# Changing side chains on a minibinder for an archaeal transcription elongation factor

The target is transcription elongation factor 1 homolog, from Archaea.

Target sequence: MGRRKTRKIVVRPKPKVPTVFNCPACGKKAVRVVISKTEKTATVKCGSCKMELTIPSHALMEPVDAYGVFVDAFKKAEIKPEISTEE

Starting binder sequence: DDQAEAILAAYERLIDKARRELRKARGDPGAYRELREIYRRLVRRYRKQRRLFLGADADDDDG

The predicted pose of the binder on its target:
């Protein structure tokens, strides 16, 4: 129990790619990215406010890039939350 | 906060991967041009994300 009880310090040089992102509209950590190689698309969706964007993917597409496009689209008012508030 | 750092780190790794792919594609002009466009967009989005975390939303949380 006390071997690695160093204040929950994980010193492993393993970068942890986020699987769930913060939504720029509702502020909840509920944005997920799904990249389909067969459809050549990336879908980014907030599970809370239901804001969603589907974009064409490319050979180097990763979730962080699709998330960046999603945030940019929201800032440009190209997408908006489907549910203005959540319960 | 830890998410912001993880996002920026993921972009940096992806940009580094894109640079490696560009070097491999130097003998193929079509592939090189496609990868260069991908690379430029990645850098632009990385800069936007970094600005959102460090500059645009109040520059830092210490202030």
């Amino acid at each position: 129990m006390g071997r690695r009880k160093t204040r929950k310090i994980v010193v492993r040089p393993k970068p942890k790619v986020p699987t769930v992102f913060n939504c720029p509209a509702c502020g909840k950590k509920a944005v997920r990215v799904v990249i389909s190689k067969t459809e050549k698309t990336a879908t980014v969706k907030c599970g809370s406010c239901k804001m969603e964007l589907t974009i064409p993917s490319h050979a180097l597409m990763e979730p962080v890039d699709a998330y960046g496009v999603f945030v940019d689209a929201f800032k440009k008012a190209e997408i908006k939350p489907e549910i203005s508030t959540e319960e | 906060d830890d998410q912001a750092e993880a996002i920026l780190a993921a972009y940096e790794r992806l940009i580094d991967k894109a640079r490696r792919e560009l070097r491999k594609a130097r003998g193929d002009p079509g592939a090189y041009r496609e990868l260069r466009e991908i690379y430029r967009r990645l850098v632009r989005r990385y800069r936007k994300q970094r600005r959102l975390f460090l500059g645009a939303d109040a520059d830092d949380d210490d202030g």

Every structure and binding outcome here comes from prediction, and nothing was measured.

## Round 1: Ala6→Met

This change in the binder's first helix was expected to leave affinity about the same. Alanine rested against target Pro18, and the longer methionine also reached target Lys16, to no apparent benefit. The starting design remained the baseline.

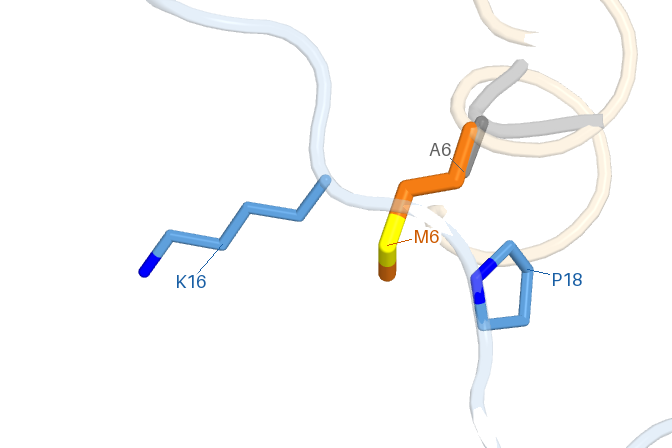
Ala6→Met beside target Lys16 and Pro18, with the old side chain gray, the new one orange and target residues blue. Throughout, dashed lines are the polar contacts of just the one model drawn; only those that persist from model to model count as bonds in the text.

## Round 2: Ala6→Leu/Lys17→Ala/Arg45→Leu

These changes were expected to reduce affinity sharply and were dropped. The variant could not be placed reliably on the target. Lys17 had touched target Leu60, while Arg45, in the second helix, had formed a salt bridge with target Asp65, but no single loss could be blamed.

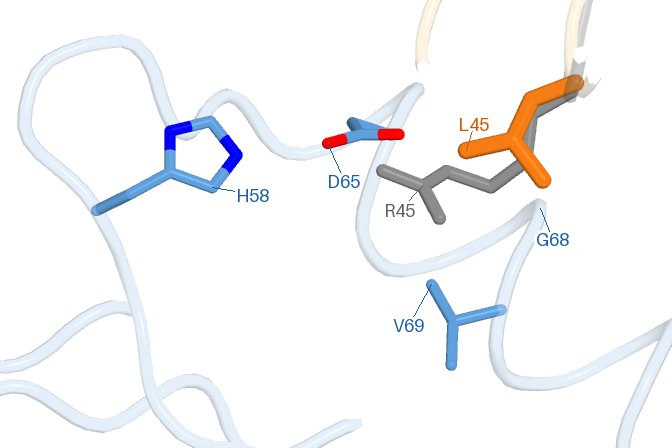
Arg45→Leu, superimposed on the baseline's pose, near target His58, Asp65, Gly68 and Val69.

## Round 3: Arg13→Ser

Predicted affinity was essentially unchanged, and the baseline stayed. Arg13, in the first helix, had only grazed target Pro15 and Val17, so little seemed lost when serine made no lasting contact.

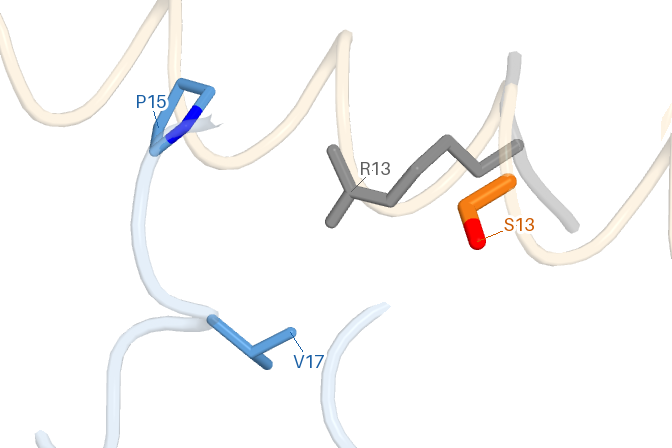
Arg13→Ser with target Pro15 and Val17.

## Round 4: Gln3→Leu/Ala10→Arg/Tyr11→Arg

A large reduction in affinity was expected from this first-helix trio, which gave no dependable pose and was discarded. Gln3 had hydrogen-bonded to target Asn22 and the backbone of target Val20, which leucine's side chain cannot do. Ala10 and Tyr11 had both touched target Val64, a greasy neighbor probably ill suited to charged arginines.

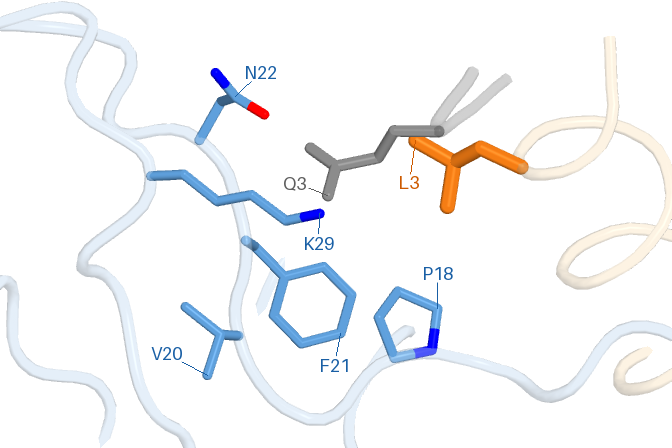
Gln3→Leu with target Pro18, Val20, Phe21, Asn22 and Lys29.

## Round 5: Ala6→Gly/Ile38→Lys/Leu42→Tyr

This combination was expected to reduce affinity greatly and was set aside. Its binding position was uncertain, so any explanation is tentative. Glycine may have loosened the first helix. In the second, lysine put a charge where Ile38 had met target His58 and Leu60, and tyrosine added bulk where Leu42 had met target Asp65.

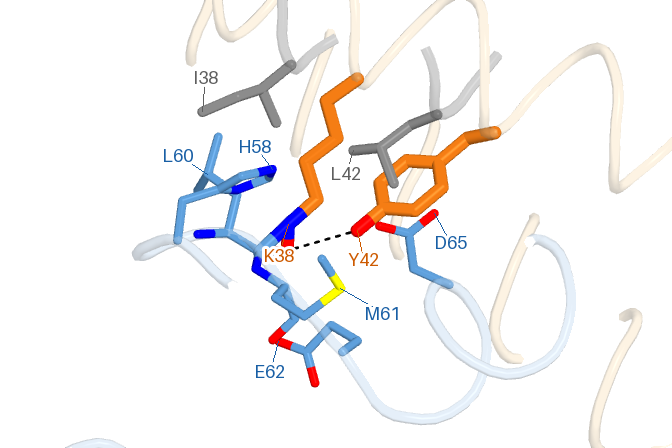
Ile38→Lys/Leu42→Tyr near target His58, Leu60, Glu62 and Asp65.

## Round 6: Gln49→Met

Methionine at this second-helix position was expected to enhance affinity, and the variant became the baseline. Glutamine had merely brushed target Tyr67, Gly68 and Val71, whereas methionine settled against them. A flexible, nonpolar side chain probably suited this largely hydrophobic stretch of target helix. Binder Tyr11 also gained a hydrogen bond to target Asp65.

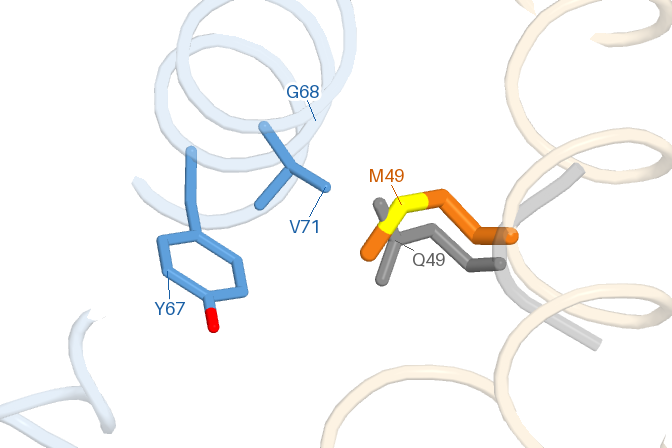
Gln49→Met with target Tyr67, Gly68 and Val71.

## Round 7: Tyr11→Phe/Ala18→Trp/Met49→Thr

Together these were expected to reduce affinity, so the baseline held. Lacking a hydroxyl, Phe11 lost the hydrogen bonds to target Asp65 and the backbone of target Val64, while the short Thr49 only skimmed target Gly68. Trp18 reached target His58 and Leu60, but binder Leu14, Lys17 and Leu35 all lost contact with Leu60, suggesting crowding.

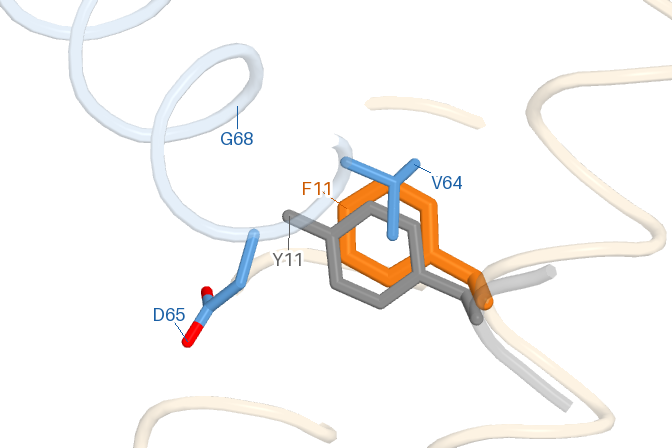
Tyr11→Phe with target Val64, Asp65 and Gly68.

## Round 8: Ala6→Leu/Tyr11→Leu/Ile38→Ala

This set was also expected to reduce affinity and was not kept. Leu6 touched target Pro18 just as alanine had. Leu11 still met target Val64 but lacked tyrosine's hydrogen bonds, and Ala38 lost target His58 and hardly reached target Leu60. Either smaller side chain could have contributed.

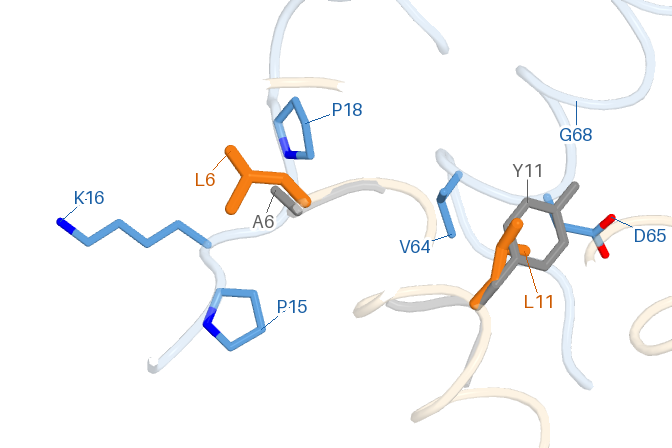
Ala6→Leu/Tyr11→Leu near target Pro18, Val64 and Asp65.

## Round 9: Met49→Lys

Lysine was expected to reduce affinity, and methionine stayed. Although similarly long and flexible, lysine did not hold the contacts with target Tyr67, Gly68 and Val71, probably because its charged tip preferred water. Binder Tyr11 lost its hold on target Asp65, and a new salt bridge from binder Arg45 to target Asp72 did not compensate.

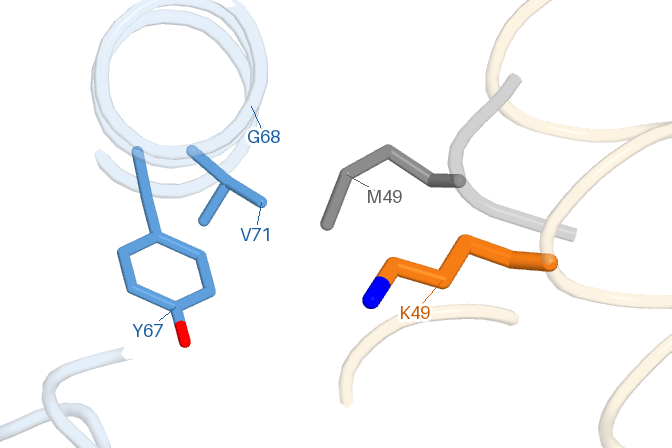
Met49→Lys with target Tyr67, Gly68 and Val71.

## Round 10: Arg41→His/Leu42→Phe/Arg45→Met

These second-helix changes were expected to enhance affinity and were carried forward as the new baseline. Arg41 had made no stable contact, but histidine hydrogen-bonded to target Asp65. Phe42 kept leucine's contact with that aspartate and extended to target His58 and Leu60. Met45 gave up arginine's salt bridge to Asp65 and lay across target Gly68 and Val69.

Binder Tyr11 lost its hydrogen bond to Asp65, so histidine may have taken over as the aspartate's polar partner while its neighbors added nonpolar coverage. The gain could be credited only to the group.

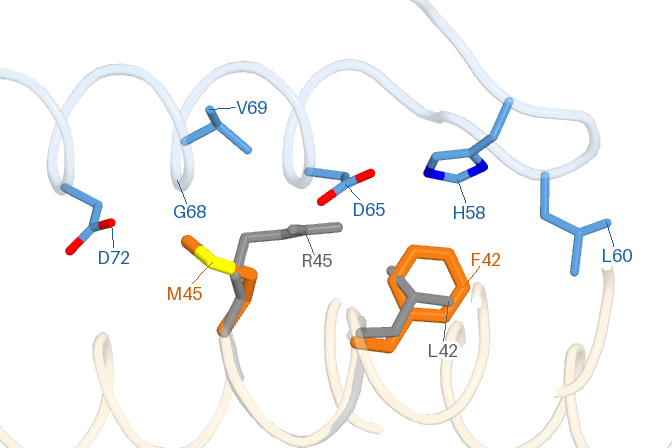
Leu42→Phe/Arg45→Met with target His58, Leu60, Asp65, Gly68 and Val69.

## Round 11: Leu14→Asn/Met45→Ile/Met49→Asn

Affinity was expected to fall steeply, and the changes were rejected. Asn14, in the first helix, traded leucine's contact with target Glu62 for a hydrogen bond to target Asp65, while binder His41 lost its own bond there. Ile45 exchanged target Val69 for Asp72, and Asn49 kept target Val71 but lost Gly68. The new hydrogen bond apparently could not offset these losses.

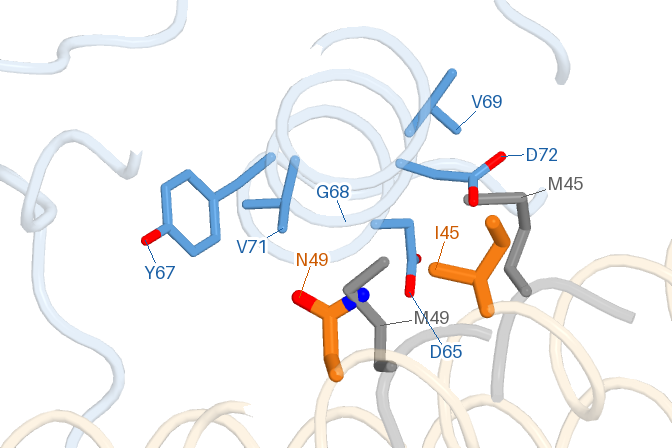
Met45→Ile/Met49→Asn with target Gly68, Val69, Val71 and Asp72.

## Round 12: Tyr11→Leu/His41→Arg/Met45→Trp

These changes were expected to reduce affinity markedly, leaving the baseline in place. Leu11 could not hydrogen-bond to the backbone of target Val64, and Arg41 lost histidine's bond to target Asp65 despite its complementary charge. The bulky Trp45 touched target Gly68 but no longer Val69.

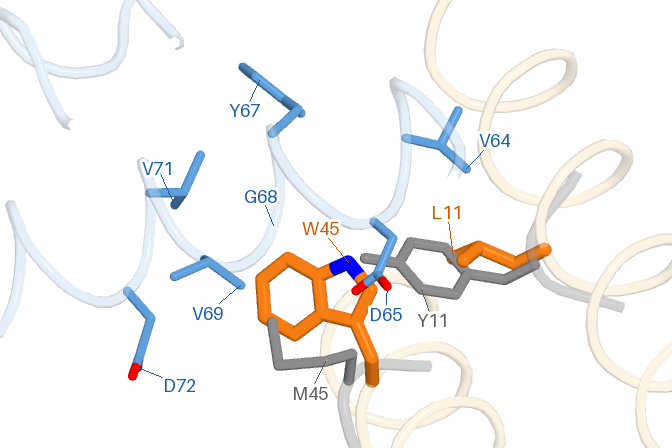
Tyr11→Leu/Met45→Trp with target Val64, Asp65, Gly68 and Val69.

## Round 13: Asp1→Ser

This change at the binder's N-terminus was expected to enhance affinity, and it joined the baseline. It removed a negative charge, but both residues only grazed target Asn22, so the contacts did not explain the gain.

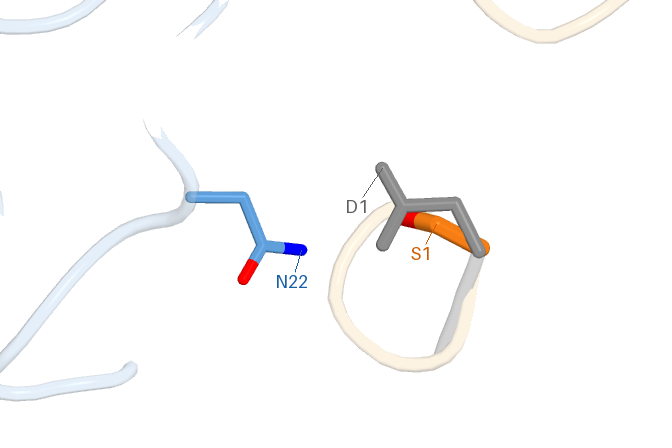
Asp1→Ser with target Asn22.

## Round 14: His41→Tyr

On its own, this change was expected to reduce affinity greatly, so histidine was retained. Tyrosine leaned against target Val69 instead of hydrogen-bonding to target Asp65, and binder Tyr11 lost contact with that aspartate too. Histidine's compact ring probably placed a donor where the longer tyrosine, like arginine earlier, did not.

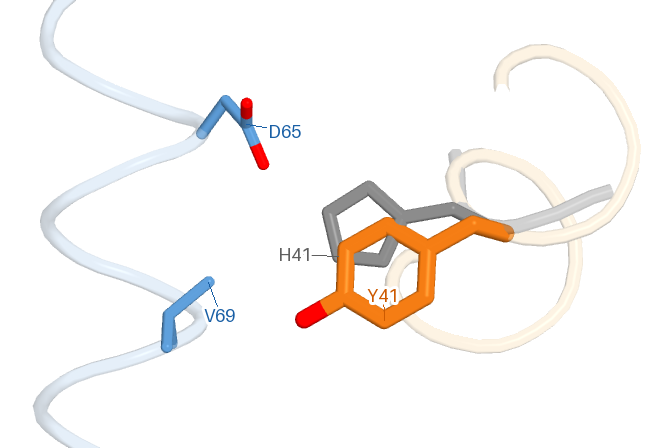
His41→Tyr with target Asp65 and Val69, the old binder superimposed on the new pose.

## Round 15: Ile7→Val/Tyr11→Asp/His41→Met

A large loss of affinity was expected from this set, which yielded no trustworthy pose and was abandoned. Valine shortened a first-helix side chain that had nestled among target Phe21, Val64 and Tyr67. Asp11 may have been repelled by target Asp65, and Met41 could not replace histidine's hydrogen bond to it.

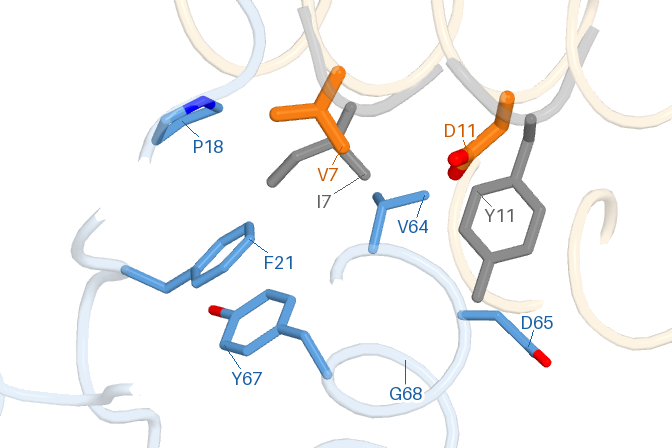
Ile7→Val/Tyr11→Asp, superimposed on the baseline's pose, near target Phe21, Val64, Asp65 and Tyr67.

## Round 16: Glu5→Trp/Ile38→Thr/Phe42→Leu

These changes were expected to reduce affinity and were not adopted. Glu5, in the first helix, had no regular partner, and tryptophan only brushed target Pro13. Thr38 kept isoleucine's contacts with target His58 and Leu60, but Leu42 lost both, touching only target Asp65. Thinner nonpolar coverage of this loop was a plausible cause.

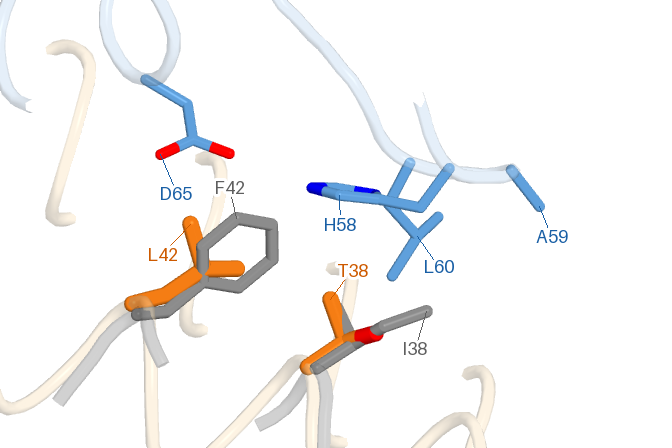
Ile38→Thr/Phe42→Leu with target His58, Ala59, Leu60 and Asp65.

## The final design

The best design came from round 13 and carried Asp1→Ser/Arg41→His/Leu42→Phe/Arg45→Met/Gln49→Met. Its interface was modelled with confidence, and it was expected to bind far more tightly than the starting design.

Final binder sequence: SDQAEAILAAYERLIDKARRELRKARGDPGAYRELREIYRHFVRMYRKMRRLFLGADADDDDG

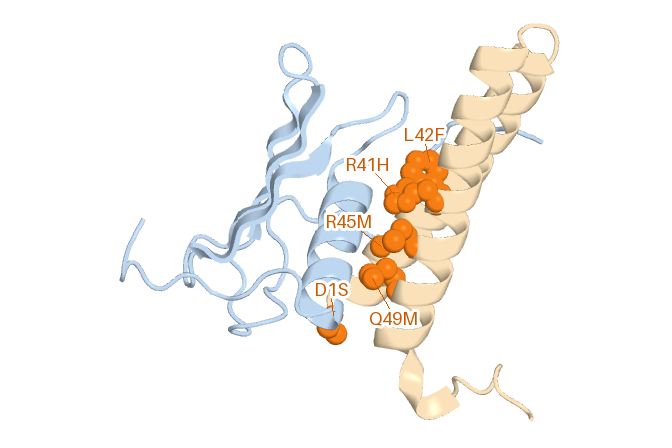
The final complex, with the target pale blue, the binder pale orange and the side chains that differ from the start as orange spheres.

## What this target wants from a binder

The predictions favored nonpolar coverage of the target helix running from Val64 to Val71 and of the nearby loop at His58 and Leu60. On the binder, that meant flexible methionines at 45 and 49, with isoleucine at 38 and phenylalanine at 42 against the loop. Ile7 and Ala10 supplied further nonpolar contact around target Val64.

The favored polar partners were His41 for target Asp65, Tyr11 for the backbone of target Val64, and Gln3 for the target loop at Val20 and Asn22, while Lys48 formed a salt bridge with target Asp72. Single changes directly supported only Met49, His41 and Ser1, so the case for the others rested on contacts and grouped changes.

The predictions argued against lysine at 49 and tyrosine at 41. Every variant that replaced Tyr11 or Ile38 also fared worse, though always alongside other changes. Methionine at 6 and serine at 13 made little difference, and new contacts did not help when established ones were lost.